Student: The target is a cyclase/dehydrase from Conexibacter, with this sequence: MGVARAAAELRGTAAEVERRWAEPESWPAFVDGFERVVELDPAWPAVGARLVWESVPGGRGRVVEKVLRHEPGAELVTDVEDSQLSGMQRLAFASSASAALTGHVDVELELEYALAGRGPFMLLADPLFVRRALRDSLRRTLQRLGAELGG

The starting minibinder is: DLEQMIYLARLSYEGAISFVFGDDDDDDDDDDLDDDDLEELKAKYYPPYLAIKRILAELEAEERAQQ

Predicted starting complex, target first:
Amino acid sequence: MGVARAAAELRGTAAEVERRWAEPESWPAFVDGFERVVELDPAWPAVGARLVWESVPGGRGRVVEKVLRHEPGAELVTDVEDSQLSGMQRLAFASSASAALTGHVDVELELEYALAGRGPFMLLADPLFVRRALRDSLRRTLQRLGAELGG
Amino acid sequence: DLEQMIYLARLSYEGAISFVFGDDDDDDDDDDLDDDDLEELKAKYYPPYLAIKRILAELEAEERAQQ
């Protein structure tokens, strides 16, 4: 069980960021490793709504997400499961008076995860290397989202 | 199973490169690391980096042979 986290100050508002997360058809432009939506509950991102997506080749295969919590303006938490890992992903907004004064929002992505695997495959998955790679993937998502939002 | 092993090896290799050779100026919890401690930590993880680099090359060669 590990935790990877990334944060960025993005140009825009929490509502604009949440709208992007509420529209998984837009995720190919910024979510790292995302290829396409396979199945989307029309109630997304309501609690209990499901999303199935396909990762790029060589990635996670099919990923199933289900909304666990959604507090508008504060956080969106999903359960995440695929053949490579399981866990929880959290999108959160931190309050910042200085960011708000300049038209920016502080955004945090966190992934709490457990890798699927056992036996000799455990030697391939150094905990520090895996956590670093996942953090860098979250950072790339935030960087690309920032570019989408005009920053 | 080969796909899973390649995924894990690539993920570990990407993390190893970032950890061993990267500049990490966003490190909030370890801002107090002095340069000697950081170099010692990178040196400790250099052999595991070399190991995963070799394993990934072997797995990728096996994947090519199957195609």

Tutor: All structures and binding effects discussed here are computed predictions, not experimental findings.

Student: The first trial is P48K. Pro48, in the binder's second helix, rests against the target's Phe129. Is the variant a stronger binder than the starting design, or a weaker one?

Tutor: A stronger one, by prediction, so it becomes the reference, the design that later replacements build on. Lys48 keeps the Phe129 contact and adds a salt bridge to the target's Asp126, although binder Asp24 loses its bridge to target Arg132. Lysine probably suits this spot because its carbon chain can lie against the ring while its charged tip reaches the acid.

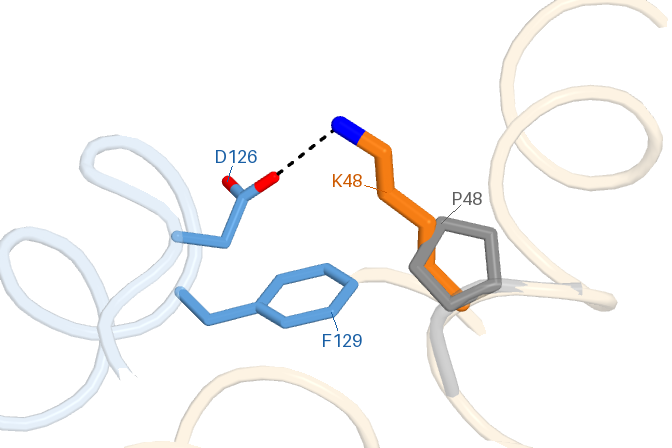
P48K, with the old side chain in gray, the new one in orange, and target residues Asp126 and Phe129 in blue. In every panel, a dashed line is a polar contact in that particular model; a bond that most other predictions lack is treated as absent in the text.

Student: Next come F19L, D25Y and D27E. Phe19, in the binder's first helix, touches target Leu128, Phe129 and Arg132, while its loop residues Asp25 and Asp27 have no steady partner. Does this enhance binding?

Tutor: Yes, predicted binding is enhanced, and all three replacements carry forward. Leu19 keeps the same partners, and Tyr25 and Glu27 make no lasting contact. Elsewhere, binder Ser12 now meets target Phe129, and binder Asp24 gains a salt bridge and a backbone hydrogen bond with Arg132. The smaller leucine may let its neighbors settle, but no single replacement can take the credit.

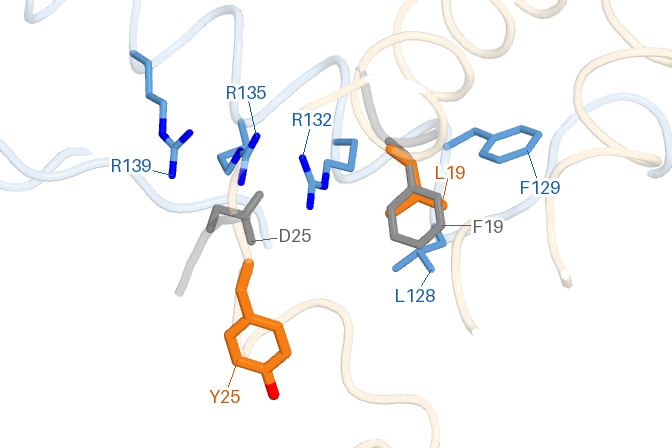
F19L and D25Y beside target Leu128, Phe129, Arg132, Arg135 and Arg139.

Student: What about S12Y, L41V and I55Q? Binder Ser12 lies against target Phe129, and in the second helix Leu41 grazes target Leu128 while Ile55 touches target Leu124. Is affinity enhanced over the reference?

Tutor: No, computed affinity is greatly diminished, and the reference stays. Tyr12 contacts target Phe121, Ala125, Phe129 and Val130, Val41 loses touch, and binder Gln55 and Leu59 now meet Phe121. More contact need not mean a better fit: a large ring in place of serine may displace the helices, though the other replacements could also be responsible.

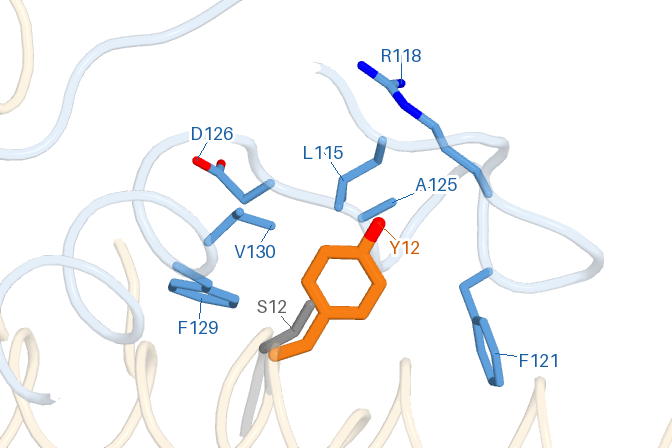
S12Y among target residues including Phe121, Ala125, Phe129 and Val130.

Student: E27D and D30L both fall in the binder's loop, where neither Glu27 nor Asp30 holds on to the target. Does this variant outperform the reference?

Tutor: Yes, it is predicted to bind better, and it becomes the reference. Asp27 forms salt bridges with target Arg131, Arg132 and Arg135, while Leu30 only brushes the first two. Binder Tyr25 settles against Arg132 as binder Ser18 stops packing there, and binder Asp24 trades its bridges to Arg132 and Arg135 for a backbone hydrogen bond with Arg135. Since Asp27 has no steady partner in the starting design, its new role probably depends on its changed surroundings.

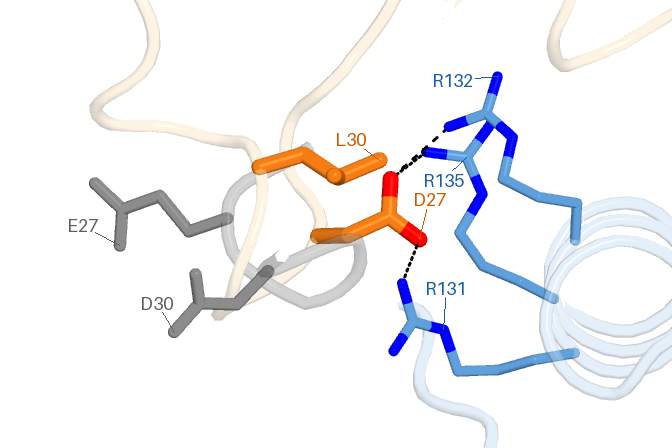
E27D and D30L beside target Arg131, Arg132 and Arg135.

Student: D27Y and L30E replace that bridging aspartate and the lightly touching leucine. Would the variant bind more weakly than the reference, or more strongly?

Tutor: Much more weakly, the predictions say, so neither is kept. Tyr27 finds no steady partner. Glu30 bridges to target Arg131, but binder Asp29 loses its own bridge to that residue. An acid at position 30 apparently cannot stand in for one at 27.

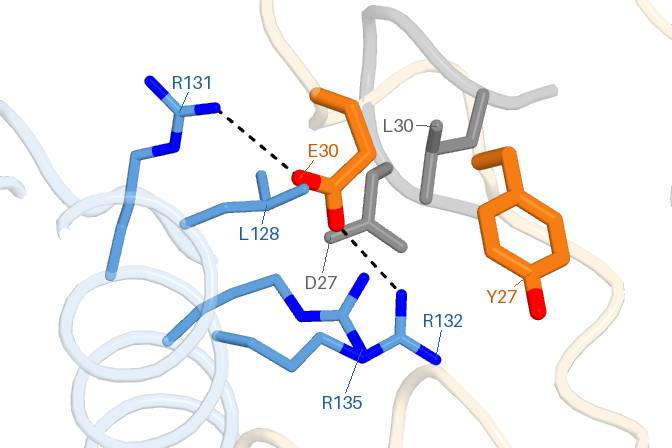
L30E and D27Y near target Leu128, Arg131, Arg132 and Arg135, with the old binder laid onto the new pose.

Student: Ser18, in the binder's first helix, hydrogen-bonds to target Arg132 and Asp136. Does S18T bring about stronger binding?

Tutor: No, modelled binding weakens sharply, and serine stays. The variant cannot be placed reliably on the target, so its contacts are unknown. Threonine keeps the hydroxyl, but its extra methyl group may crowd the site or turn that hydroxyl away from its partners.

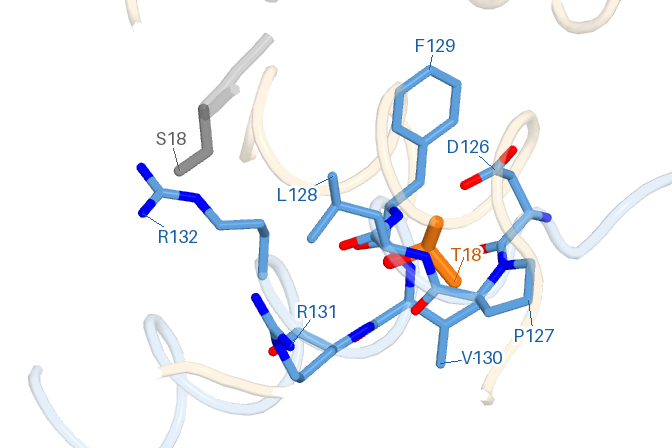
S18T laid onto the earlier design's pose, beside target residues Asp126 through Arg132.

Student: The binder's Asp24 has a salt bridge to target Arg139 and backbone hydrogen bonds with target Arg132 and Arg135. Does D24V give a stronger binder or a weaker one?

Tutor: A far weaker one is predicted, with no dependable bound structure, and it is dropped. Valine cannot pair with arginine's charge, and its branched shape may also disturb the loop conformation behind those hydrogen bonds.

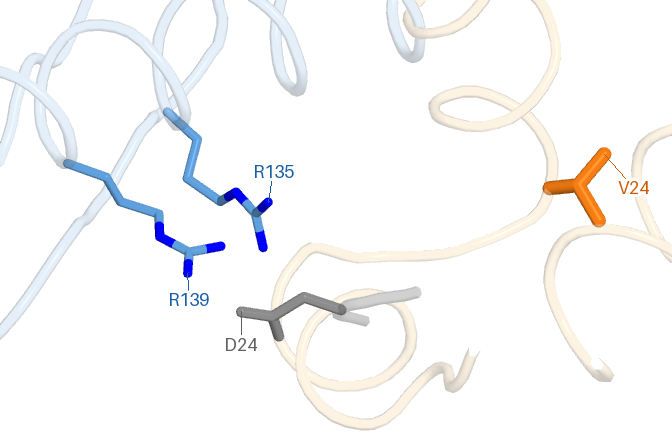
D24V overlaid on the earlier pose, with target Arg135 and Arg139.

Student: Now take Q4D, L19F and Y25D. Gln4, in the binder's first helix, hydrogen-bonds to the backbone of target Ser83 and touches target Gln84 and Phe121. Leu19 lies on target Leu128 and Phe129, and Tyr25 on target Arg132. Do these enhance binding?

Tutor: No, they greatly reduce predicted binding and are discarded. Asp4 still reaches Ser83 and Gln84 but leaves Phe121, Phe19 adds contact with Arg132, and Asp25 only skims target Arg135 and Arg139. Binder Leu8 and Ser12 also lose packing. A looser fit along the first helix may be the cost, though the three effects cannot be separated.

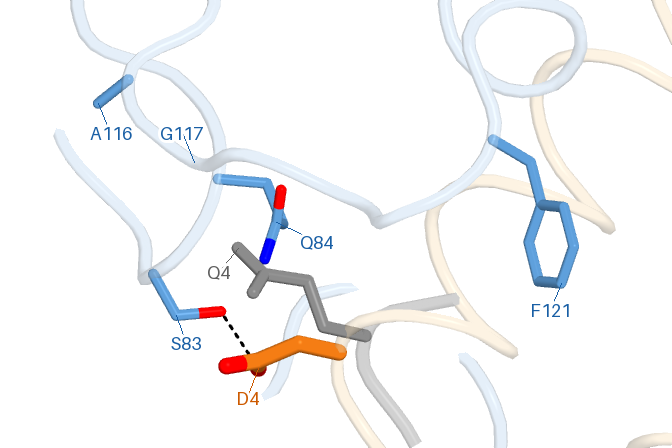
Q4D near target residues including Ser83, Gln84 and Phe121.

Student: D27W puts tryptophan where the binder bridges to target Arg131, Arg132 and Arg135. Does it show enhanced affinity?

Tutor: No, expected affinity falls steeply, and Asp27 stays. No trustworthy pose emerges. Tryptophan can stack against arginine, but a cluster of positive charges probably needs a negative partner here.

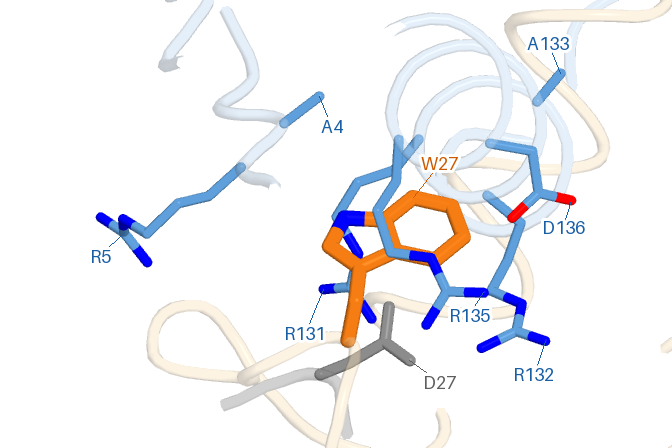
D27W on the earlier pose, among target residues including Arg131, Arg132 and Arg135.

Student: K48N and L59V both sit in the binder's second helix. Lys48 engages target Asp126 and Phe129, whereas Leu59 hardly reaches target Leu124. Does the pair outperform the reference?

Tutor: No, it is predicted to underperform badly and is not kept. The bound arrangement is uncertain. Asparagine is short and neutral, so losing the salt bridge is the likelier cause, although Val59, a poorer helix former than leucine, may contribute.

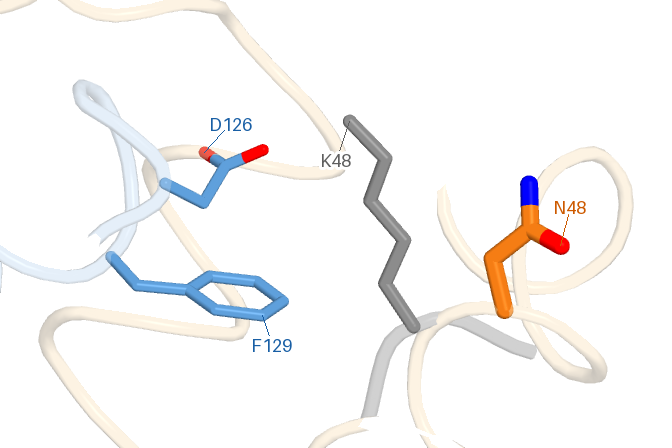
K48N placed on the earlier pose, beside target Asp126 and Phe129.

Student: Consider E14K with Y25D. Glu14, in the binder's first helix, just brushes target Ala133 and Arg140, and Tyr25 leans on target Arg132. Would binding be weaker or stronger?

Tutor: Weaker, by prediction, so the reference holds. Lys14 grazes only Ala133, and Asp25 has no stable contact. Binder Asp24 loses its backbone hydrogen bonds and its bridge to target Arg139, which binder Asp26 picks up. A positive charge near Arg140 or the missing tyrosine could each be unfavorable.

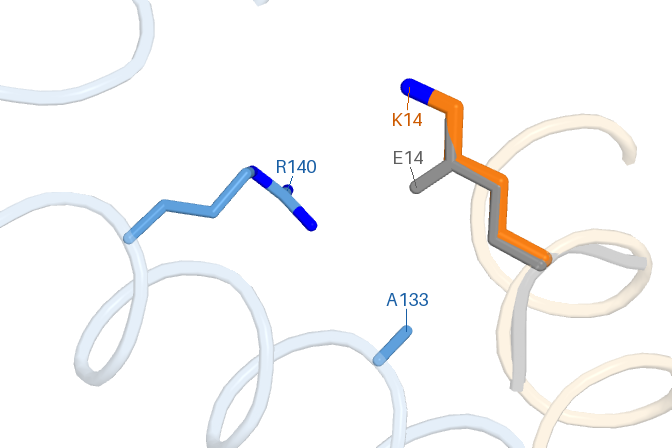
E14K beside target Ala133 and Arg140.

Student: D27Y now appears alone, replacing the aspartate that pairs with target Arg131, Arg132 and Arg135. Does stronger binding result?

Tutor: No, computed binding weakens greatly, without a reliable pose, and the change is rejected. Tyrosine at this position is therefore enough to do harm without L30E, probably because it removes the negative charge.

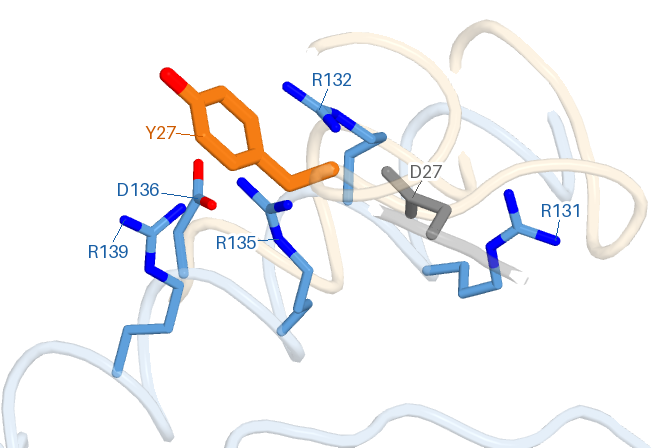
D27Y overlaid on the earlier pose, near target residues including Arg131, Arg132 and Arg135.

Student: What of Y7S, A9P and K48S? In the binder's first helix, Tyr7 lies against target Gly59, Arg60 and Gln84, and Ala9 skims target Leu124. Lys48 holds target Asp126 and Phe129. Is this a stronger binder or a weaker one?

Tutor: A much weaker one in the predictions, so none is retained. With no credible complex to inspect, there are several suspects: Ser7 gives up a broad ring, Pro9 may break the helix, and Ser48 cannot form a salt bridge.

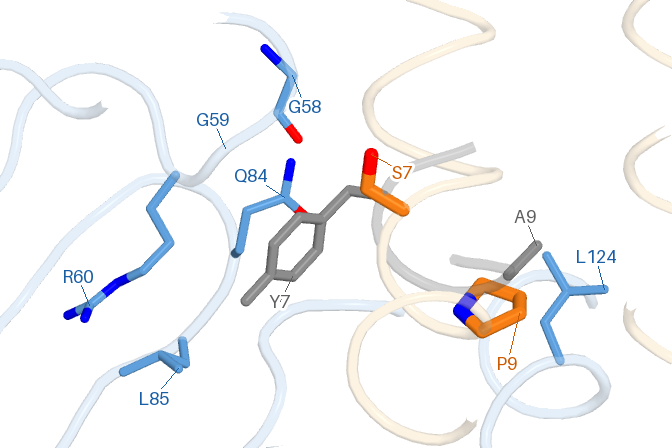
Y7S and A9P on the earlier pose, near target residues including Gly59, Arg60, Gln84 and Leu124.

Student: K48P restores the starting proline in place of the lysine that contacts target Asp126 and Phe129. Does it enhance binding?

Tutor: No, it severely reduces predicted binding, and lysine stays. The variant has no convincing placement. That supports a role for the Asp126 bridge, though the contacts do not explain why the starting design finds a pose with proline and this one does not.

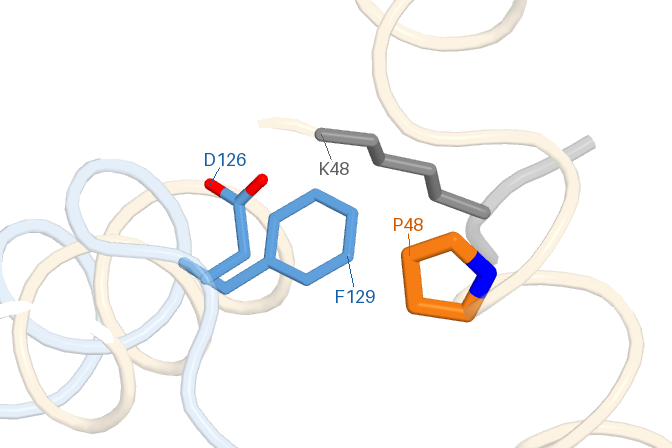
K48P laid onto the earlier pose, with target Asp126 and Phe129.

Student: D27A and D28N change neighbors in the binder's loop. Asp27 bridges to target Arg131, Arg132 and Arg135, and Asp28 to target Arg5. Is affinity enhanced?

Tutor: No, modelled affinity is much diminished, the pose is unresolved, and both aspartates remain. Neither new residue is bulky, which points to lost charge more than crowding, though Asp28's share is unknown.

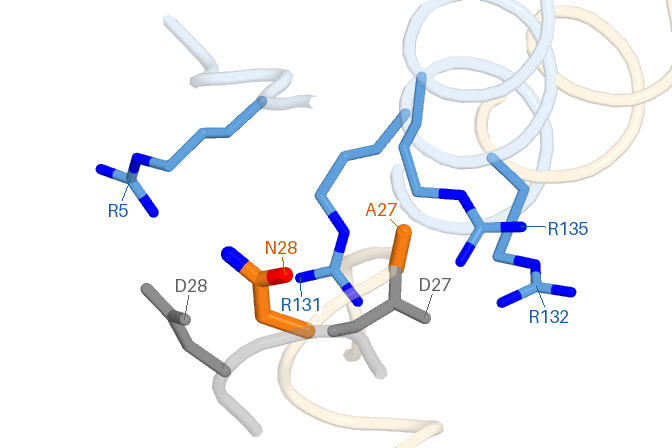
D27A and D28N on the earlier pose, with target Arg5, Arg131, Arg132 and Arg135.

Student: L8M and L19F alter the binder's first helix, where Leu8 touches target Leu115 and Phe121, and Leu19 touches target Leu128 and Phe129. Does this variant outperform the reference?

Tutor: No, it is predicted to underperform, so both leucines stay. Met8 keeps Leu115 but swaps Phe121 for target Gln84 and Ala125, and Phe19 adds target Arg132. Binder Gln4 loses its hydrogen bond to target Ser83, binder Ser12 its contact with Phe129, and binder Asp26 its bridge to target Arg135. Either new side chain may nudge the helix out of position.

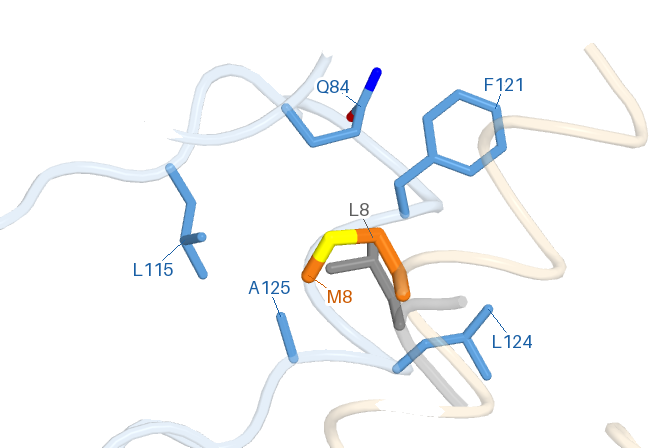
L8M among target Gln84, Leu115, Phe121, Leu124 and Ala125.

Student: Asp29, in the binder's loop, forms a salt bridge with target Arg131. Would D29Y bind more weakly or more strongly?

Tutor: It is expected to bind far more weakly and is set aside. No well-defined complex is predicted. Tyrosine cannot make that salt bridge, and binder Asp27 apparently does not compensate, despite sharing Arg131 in the reference.

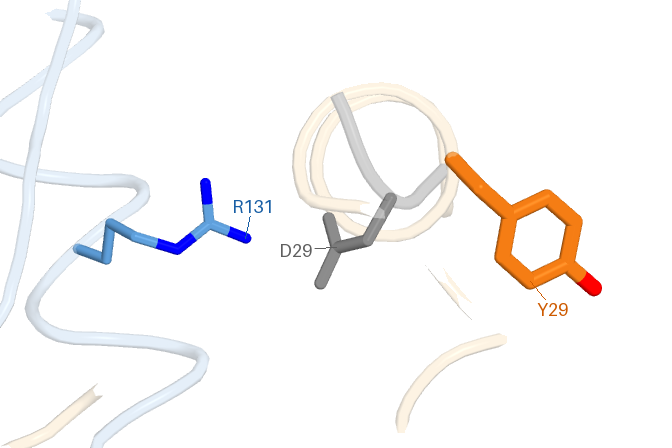
D29Y beside target Arg131.

Student: Ala16, in the binder's first helix, sits against target Phe129. Does A16V bring about stronger binding?

Tutor: No, predicted binding weakens greatly, and alanine stays. The variant's position on the target is uncertain. There may be room for only a methyl group against that ring, and valine is also less comfortable in a helix.

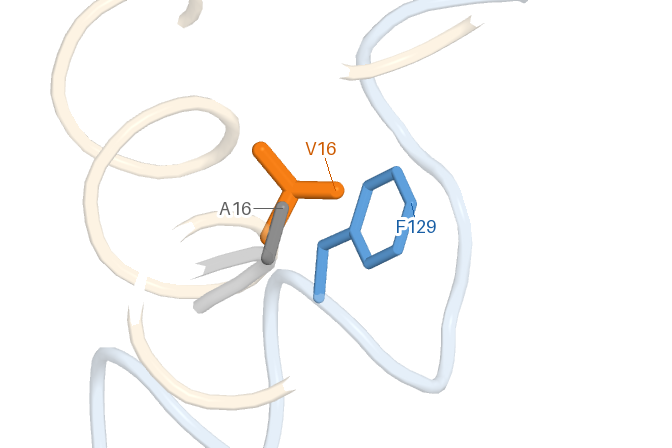
A16V beside target Phe129.

Student: Which design is best overall?

Tutor: The one from the fourth trial, predicted to bind far better than the start. It carries F19L, D25Y, D30L and P48K, with position 27 back at aspartate: DLEQMIYLARLSYEGAISLVFGDDYDDDDLDDLDDDDLEELKAKYYPKYLAIKRILAELEAEERAQQ

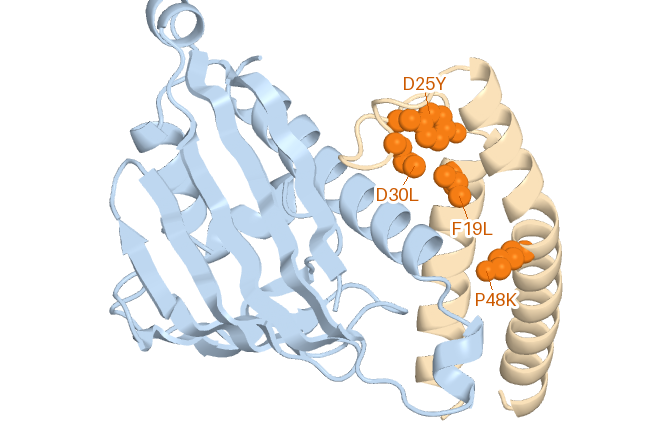
The whole final complex, with the target pale blue, the binder pale orange, and side chains that differ from the start as orange spheres.

Student: What does this target want from a binder?

Tutor: The predictions favor helices that fit closely over the target's hydrophobic Phe121, Leu124, Leu128 and Phe129, next to an acidic loop facing its arginines. On the binder's helices, they favor small residues at Ala16 and probably Ser12, serine at 18 for hydrogen bonding, and lysine at 48 to pair with target Asp126. Gln4, Tyr7 and the leucines at 8 and 19 also look useful, though that evidence comes from combined replacements. Binder Met5, Leu11 and Tyr45 add packing but are never varied.

In the binder's loop, the predictions favor aspartate at 24, 27 and 29, and possibly 28, opposite target Arg131, Arg132, Arg135, Arg139 and Arg5. Placement seems to matter more than total charge, since the best design has tyrosine and leucine in place of acids at 25 and 30. The changes to avoid are neutralizing the bridging residues, enlarging the small helical ones, and putting proline into a helix.